# Fitting a helical minibinder to a charged helix of ribosomal protein eL19

A lone phenylalanine sits partway along a highly charged helical stretch of the target, with glutamates and leucines before it and a run of arginines and lysines after it. The target is the large ribosomal subunit protein eL19 domain-containing protein from the Closterium peracerosum-strigosum-littorale complex, possibly just one domain of it.

Target sequence: MRVLRRMLKRYREAKKIDKHLYHELYMKVKGGVYKNKRVLMESIHKLKAEKVREKTLTDQFEARRAKSKASRERKIARREERLAQGVQEPAATEAAPAAKK

The binder is a minibinder of 69 residues, folded into two helices.

Starting design: SELDRELREAFIEIRAGVREMIRDDRDMIRLLRAEGDSEDAREDIRELREELRENRDMYRAFSRAIRSL

The two are predicted to dock like this:
């Protein structure tokens, strides 16, 4: 227990785990969940991997959302410009002969 | 664990946001098809179809992440 707690303190000081993860692990060490150093280290690795996965997926979503917003704004503007040109279009004599589809 | 529950809830909210983007893509394609045949509209539809594919892939990725928690 003292060895495991000291290991957690060193990891926090080296910034290998953040404050929230340190607290969760500390409570589990105090509760006797980890039998030895290897079991604790495996748990730290698993929790850090889950955190990295969360960040990766969240970052991908944020990038996609920003891209979609920019793309949508551009397409709306283009459509509005086309509609405005259609409102100012002269008499449809050009359209009648060319509207052969 | 409490962290797993928080992640699951956050990912479910994000997935709902991805579903909204998918809906927006489909709606814009529908609008562009309704206004007739123009080169600008065809290009925009091609871009939207690619975005739609990417957003559907992202929806599936979050669904997998949620199931693993």
């Amino acid at each position: 227990m003292r060895v495991l707690r000291r290991m957690l303190k060193r990891y926090r000081e080296a910034k290998k785990i953040d404050k929230h993860l340190y607290h969760e692990l500390y409570m589990k060490v105090k509760g006797g969940v980890y039998k030895n150093k290897r079991v604790l280290m495996e748990s730290i690795h698993k929790l850090k991997a889950e955190k990295v996965r969360e960040k990766t997926l969240t970052d991908q979503f944020e990038a996609r959302r920003a891209k979609s917003k920019a793309s949508r704004e551009r397409k709306i503007a283009r459509r509005e410009e086309r509609l405005a040109q259609g409102v100012q279009e002269p008499a449809a004599t050009e359209a009648a002969p060319a509207a052969k589809k | 664990s409490e962290l797993d529950r928080e992640l699951r809830e956050a990912f479910i909210e994000i997935r709902a946001g991805v579903r909204e983007m998918i809906r927006d893509d489909r709606d814009m394609i529908r609008l562009l098809r309704a206004e007739g045949d123009s080169e600008d509209a065809r290009e925009d539809i091609r871009e939207l179809r690619e975005e739609l594919r990417e957003n559907r892939d992202m929806y599936r990725a979050f669904s997998r992440a949620i199931r693993s928690l």

Every structure here, and every gain, loss or tie, is a computational estimate, not a measurement.

At the start, binder Ile14, Val18, Met58 and Phe62 gather around target Phe61, while acidic side chains on the binder's second helix face the target's basic run. Each round makes swaps in the baseline, meaning the best design so far. Swapped residues always belong to the binder.

## Round 1: asparagine 55 to aspartate, aspartate 57 to glutamate

Predicted affinity for this variant stays about the same. On the second helix, Asn55 rests against target Arg64, and aspartate turns that contact into a salt bridge. Position 57 has no lasting contact in either form. An exposed ion pair may add little because water competes for both charges. Neither swap is kept.

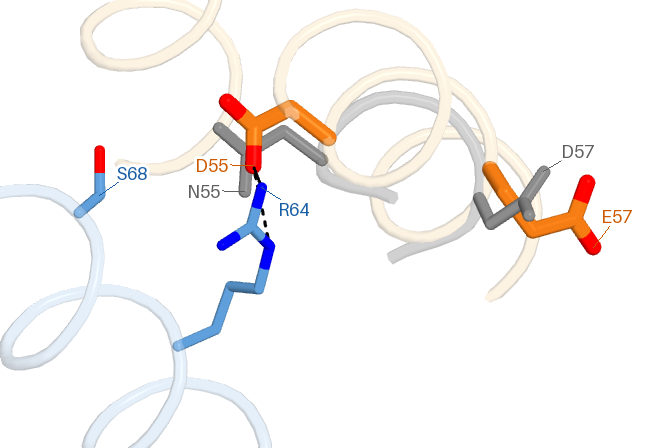
Asparagine 55 to aspartate and aspartate 57 to glutamate, with target Arg64 and Ser68; close-ups show old side chains gray, new ones orange and target residues blue. Throughout, dashed lines are the polar contacts of just the one model drawn; the text goes by what most predictions agree on, which may be fewer bonds.

## Round 2: phenylalanine 11 to tyrosine, leucine 48 to alanine

Relative to the baseline, this pair probably binds better, according to the model. On the first helix, Phe11 lies against target Glu54 and Leu57. Tyrosine keeps the Glu54 contact and adds a hydrogen bond to its backbone. Ala48 largely gives up leucine's contact with target Lys75, which binder Glu47 now leans on. The new hydrogen bond is a plausible contributor, though neither swap is tested alone. Both enter the baseline.

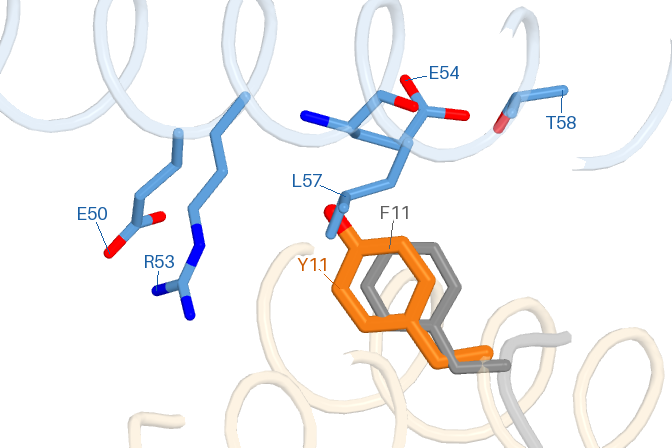
Phenylalanine 11 to tyrosine, with target Glu50, Arg53, Glu54, Leu57 and Thr58.

## Round 3: methionine 21 to glutamine, aspartate 40 to tryptophan

In the prediction, these swaps seem to disfavor complex formation. Met21 spans target Phe61, Arg64 and Arg65, whereas the more polar glutamine reaches only Arg65. Trp40 lies against target Arg79 and Arg82 but cannot replace aspartate's salt bridge to Arg78. Lost packing or lost charge pairing could be responsible, and both swaps are dropped.

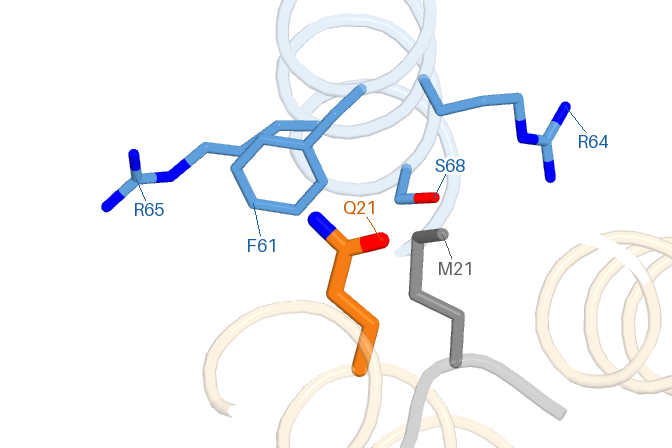
Methionine 21 to glutamine, with target Phe61, Arg64, Arg65 and Ser68.

## Round 4: serine 1 to aspartate, aspartate 40 to glutamate

This variant is predicted to be about as effective a binder as the baseline. The terminal residue only grazes target Lys28 in either form. Glu40 moves the salt bridge from target Arg78 to Arg82 while touching both, apparently an even trade. The baseline stands.

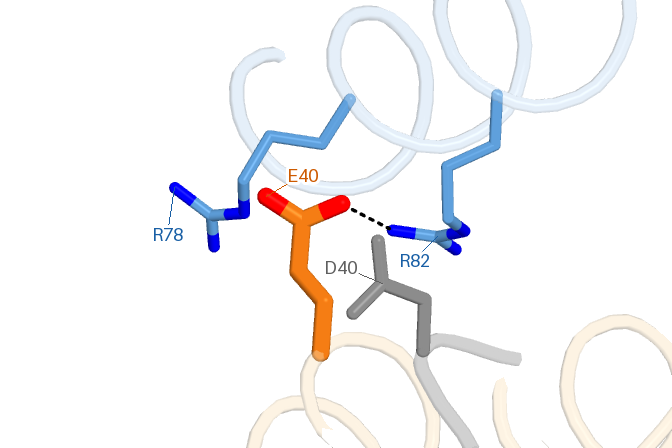
Aspartate 40 to glutamate, with target Arg78 and Arg82.

## Round 5: leucine 32 to valine, aspartate 40 to glutamate

Predicted affinity again holds roughly level. Position 32 is marginal as leucine or valine. This time Glu40 pairs with both target Arg78 and Arg82, but binder Glu51 loses its bridge to target Lys75, and binder Met28 leaves target Ile76. These shifts may cancel. Neither swap is kept.

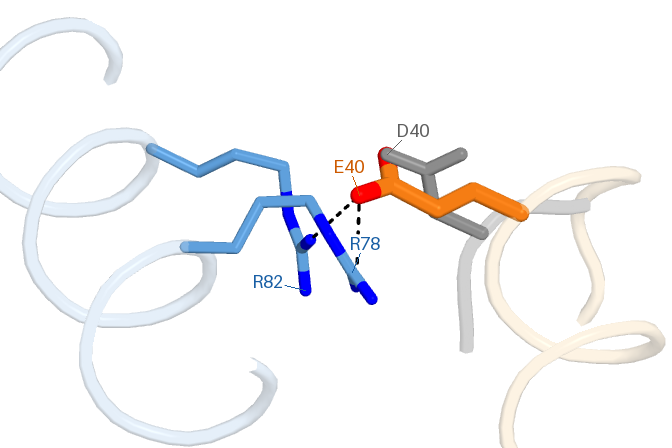
Aspartate 40 to glutamate, beside target Arg78 and Arg82.

## Round 6: asparagine 55 to histidine, phenylalanine 62 to tyrosine

By the computed estimate, this pair probably binds much like the baseline. His55 leaves target Arg64 and just brushes Ser68. Tyr62 loses phenylalanine's hold on target Leu57 and Phe61, and binder Tyr11 parts from target Glu54. The contacts do not explain why such losses cost so little. The baseline is unchanged.

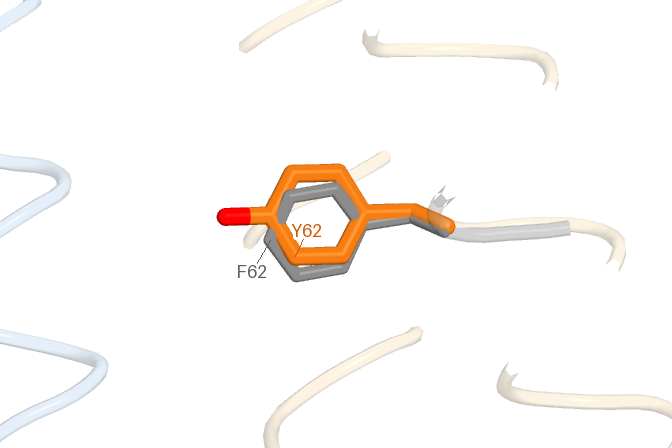
Phenylalanine 62 to tyrosine, with the old binder laid onto the new pose and no target residue near enough to draw.

## Round 7: glutamate 2 to glutamine, glutamate 47 to aspartate

These swaps seem to leave predicted complex formation unaffected. Gln2 hardly reaches target Glu24. Asp47 keeps glutamate's hydrogen bond to target Ser71 and its salt bridges to Arg74 and Lys75, so a shorter acid appears sufficient. Neither is carried forward.

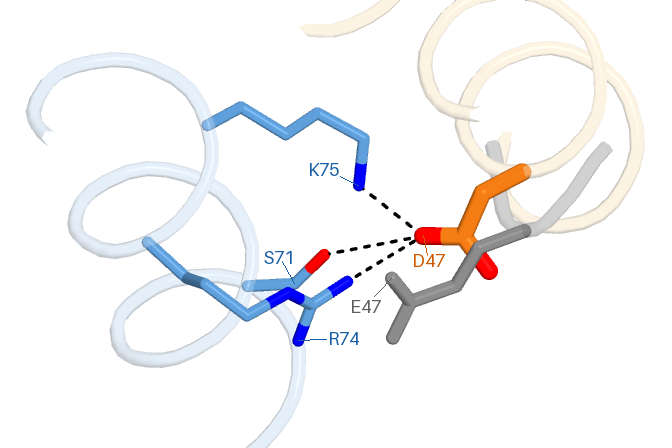
Glutamate 47 to aspartate, with target Ser71, Arg74 and Lys75.

## Round 8: aspartate 4 to glutamate, alanine 10 to asparagine, asparagine 55 to aspartate

This variant is a stronger predicted binder than the baseline. Asp4 sits uncomfortably near target Glu50, while Glu4 escapes that like charge and grazes Lys46. Asn10 hydrogen-bonds to target Glu54, where alanine has no steady contact. Asp55 only brushes target Arg64 and Ser68. Since it brings no gain in round 1, the first-helix swaps are the likelier contributors. All three are kept.

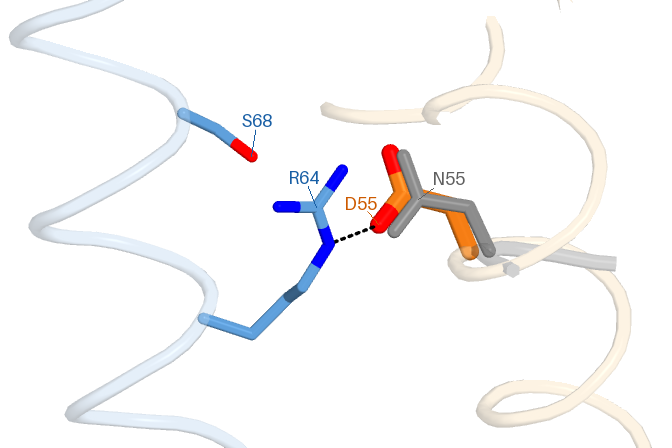
Asparagine 55 to aspartate, with target Arg64 and Ser68.

## Round 9: tyrosine 11 to phenylalanine, glutamate 54 to lysine, phenylalanine 62 to tyrosine

Predicted affinity for this variant falls sharply. Binder Lys54 replaces a salt bridge to target Arg64 with a like-charge approach. Phe11 keeps its packing but lacks the hydroxyl that bonds to the backbone of target Glu54. Tyr62 stays on target Leu57 and Phe61 and bonds to the Leu57 backbone. The charge reversal and the missing hydroxyl are both suspects. All three swaps are dropped.

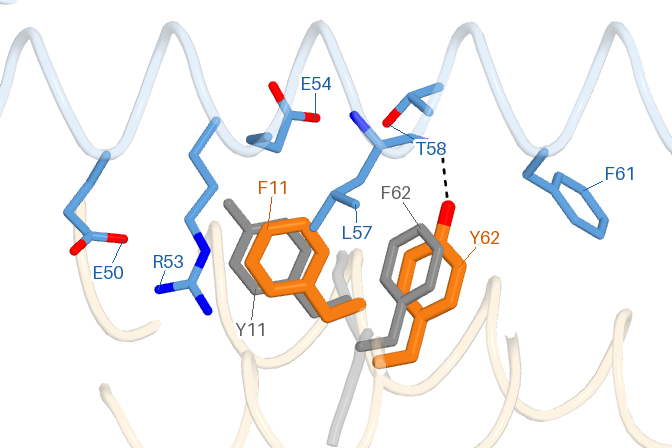
Tyrosine 11 to phenylalanine and phenylalanine 62 to tyrosine, with target Glu50, Arg53, Glu54, Leu57, Thr58 and Phe61.

## Round 10: glutamate 35 to glycine, phenylalanine 62 to histidine

The model suggests this pair probably binds as well as the baseline. Gly35, at the end of the first helix, gives up salt bridges to target Arg79 and Arg82. His62 keeps target Leu57 but loses Phe61. Those contacts appear dispensable here. The baseline stands.

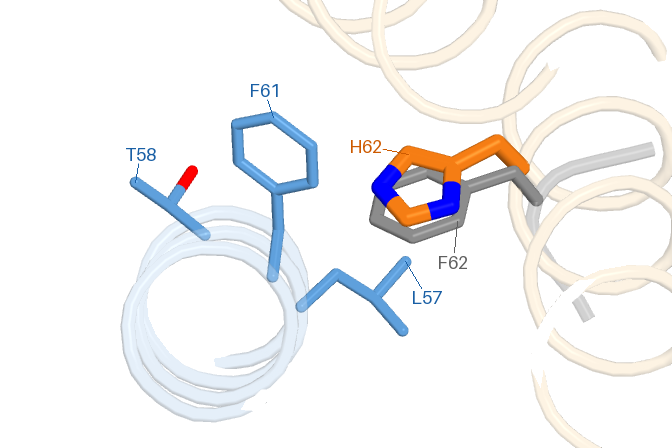
Phenylalanine 62 to histidine, with target Leu57, Thr58 and Phe61.

## Round 11: methionine 28 to aspartate, glutamate 47 to arginine, aspartate 55 to glycine

These swaps seem to strongly disfavor complex formation in the model, which finds no reliable binding arrangement. Only the old contacts offer clues. Met28 lies across target Arg72, Lys75 and Ile76, a surface that aspartate is poorly suited to cover. Arginine at 47 would face target Arg74 and Lys75, glutamate's former partners. Glycine may loosen the second helix. The causes cannot be separated, and nothing is kept.

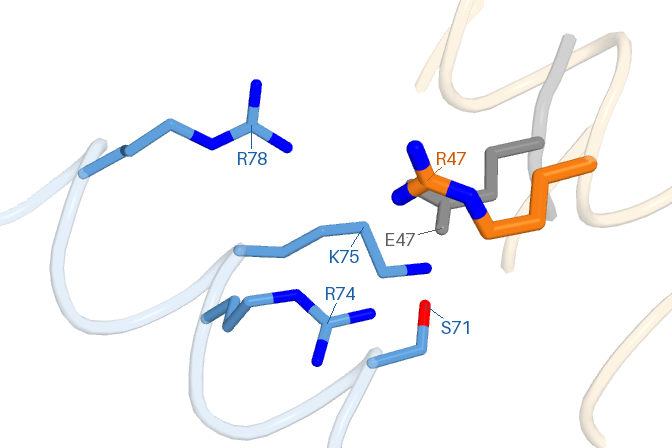
Glutamate 47 to arginine, with target Ser71, Arg74, Lys75 and Arg78.

## Round 12: glutamate 2 to glycine, aspartate 55 to asparagine

This variant is expected to match the baseline as a binder. Position 2 still only skims target Glu24, and Asn55 settles back against target Arg64. The tie is further evidence that Asp55 does not drive the gain in round 8. The baseline keeps Glu2 and Asp55.

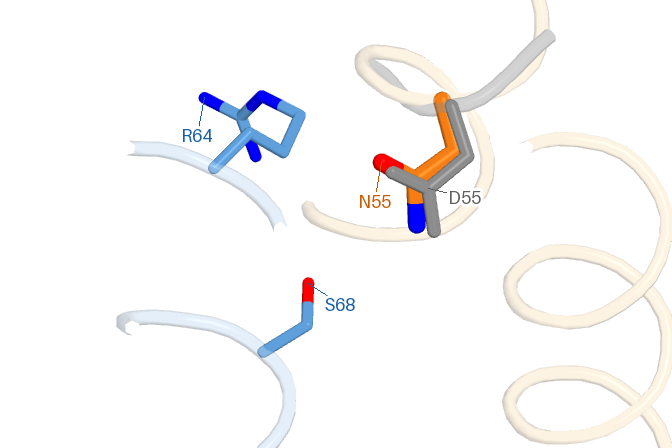
Aspartate 55 to asparagine, with target Arg64 and Ser68.

## Round 13: glutamate 47 to isoleucine, glutamate 51 to aspartate

Predicted affinity stays about where it is. Ile47 forfeits the salt bridges to target Arg74 and Lys75. Asp51 preserves glutamate's links to target Ser71 and Lys75 and adds a bridge to Arg64, which may compensate. An acid at 47 therefore seems optional in this setting. Neither swap is kept.

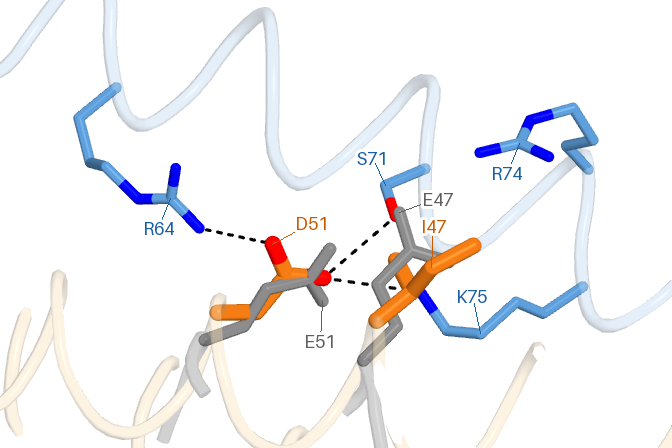
Glutamate 51 to aspartate and glutamate 47 to isoleucine, with target Arg64, Ser71, Arg74 and Lys75.

## Round 14: leucine 7 to arginine, isoleucine 14 to valine, serine 68 to tryptophan

This trio probably binds about like the baseline, by prediction. Where leucine simply rests on target Glu54, Arg7 forms salt bridges with Glu50 and Glu54. The smaller Val14 keeps target Phe61 but loses Thr58, and Trp68 gives up serine's hydrogen bond to target Arg53. Gains and losses may offset each other, and the baseline stands.

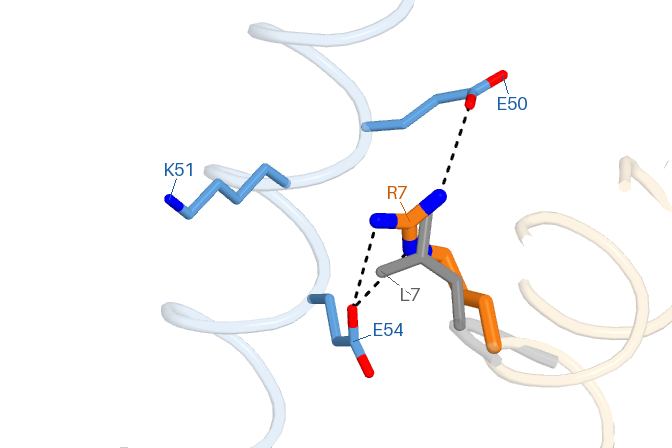
Leucine 7 to arginine, with target Glu50, Lys51 and Glu54.

## Round 15: glutamate 51 to tyrosine, phenylalanine 62 to tyrosine

As modelled, these swaps seem to work against complex formation. Tyr51 spreads over target Lys67, Ser68 and Ser71 and makes a backbone hydrogen bond with Arg64, but loses glutamate's bonds to Ser71 and Lys75. Tyr62 bonds to the backbone of target Leu57 and leaves Phe61. Because Tyr62 is tolerated in round 6, suspicion leans toward position 51. Both are dropped.

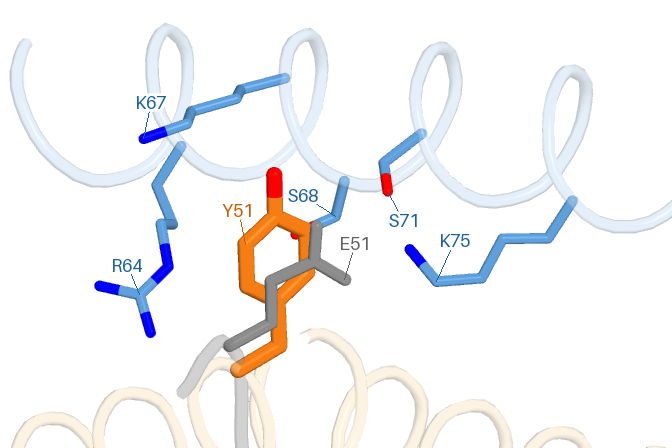
Glutamate 51 to tyrosine, with target Arg64, Lys67, Ser68, Ser71 and Lys75.

## Round 16: leucine 7 to asparagine, glycine 17 to lysine

This variant is computed to be a stronger binder than the baseline. Asn7 keeps the contact with target Glu54 and hydrogen-bonds to Glu50, as binder Tyr11 now does too. Lys17 lays its long chain against target Phe61, which glycine scarcely reaches, despite a nearby like charge on target Arg65. Replacing glycine may also steady the helix. Either swap could contribute, and both enter the baseline.

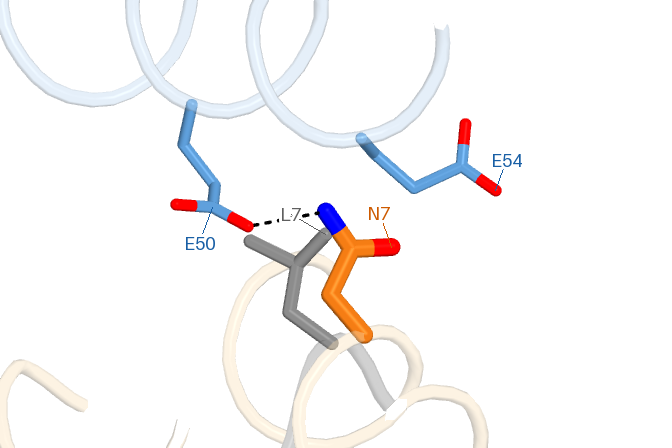
Leucine 7 to asparagine, with target Glu50 and Glu54.

## Round 17: serine 1 to asparagine, glutamate 51 to histidine

Predicted affinity for this variant goes down. Ser1 now hydrogen-bonds to target Glu24 and touches Leu47; asparagine loses both interactions, and binder Leu3 and Glu4 also leave target Leu47. His51 touches only target Lys67, giving up Arg64, Ser71 and Lys75. This echoes round 15, though the loosened terminus may share the cost. Neither swap is kept.

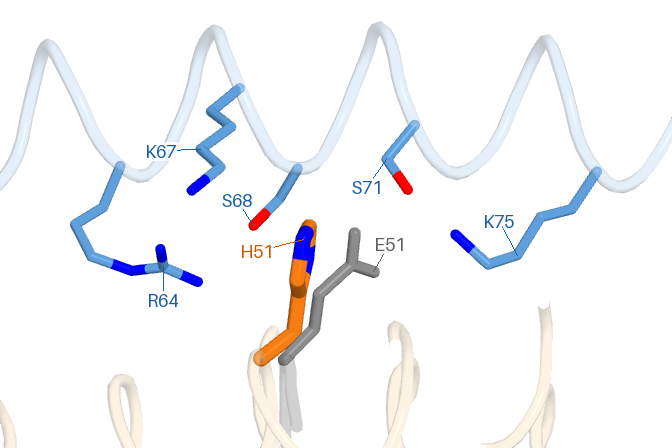
Glutamate 51 to histidine, with target Arg64, Lys67, Ser68, Ser71 and Lys75.

## Round 18: aspartate 44 to methionine, aspartate 55 to glutamate

In the model, this pair probably binds on a par with the baseline. Met44 lies along target Lys75 and Arg78 without aspartate's salt bridges to Arg78 and Arg82. Binder Glu43 and Asp40 take over those pairings, perhaps cushioning the loss. Glu55 lets go of the bridge to target Arg64. The baseline is unchanged.

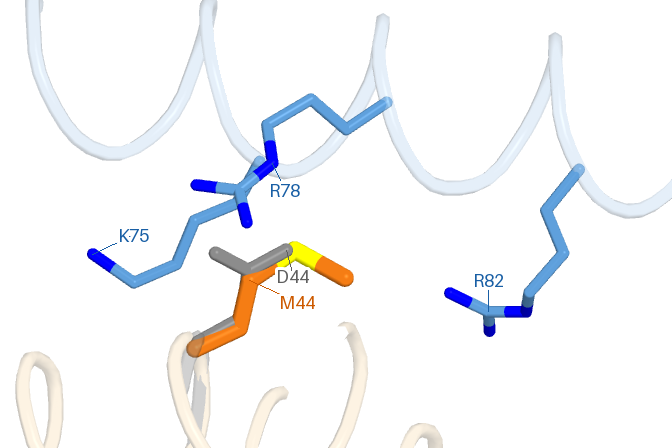
Aspartate 44 to methionine, with target Lys75, Arg78 and Arg82.

## The resulting design

The best design comes from round 16. It carries Glu4, Asn7, Asn10, Tyr11, Lys17, Ala48 and Asp55. It is predicted to bind far better than the starting design, and its interface is modelled with confidence.

Final sequence: SELERENRENYIEIRAKVREMIRDDRDMIRLLRAEGDSEDAREDIREAREELREDRDMYRAFSRAIRSL

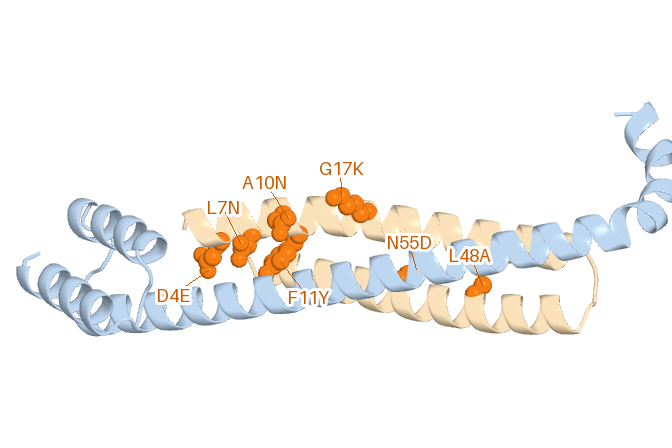
The whole final complex, with the target pale blue, the binder pale orange and side chains that differ from the start as orange spheres.

## What this target wants from a binder

Opposite target Glu50 and Glu54, the predictions favor hydrogen-bond donors: binder Asn7, Asn10 and Tyr11, each introduced alongside other swaps. Nearby, Glu4 pairs with target Lys46, and Ser1 bonds to target Glu24.

Around target Phe61, they favor nonpolar packing from binder Ile14, Val18, Met58, Phe62 and the chain of Lys17. Binder Met21 and Met28 extend that cover along the target's basic side chains and Ile76, and variants that make either one polar fare worse.

Along the basic run, they favor an acidic second helix, especially an acid at binder 51 for target Ser71 and Lys75, and Glu54 for target Arg64. Binder positions 35, 44, 55 and 62 tolerate some substitution, and extra salt bridges do not reliably help.

The predictions argue against aromatic rings at binder 51, tryptophan at 40 and positive charges at 47 or 54. Each of these appears only in combination with other swaps, so its individual cost remains an inference.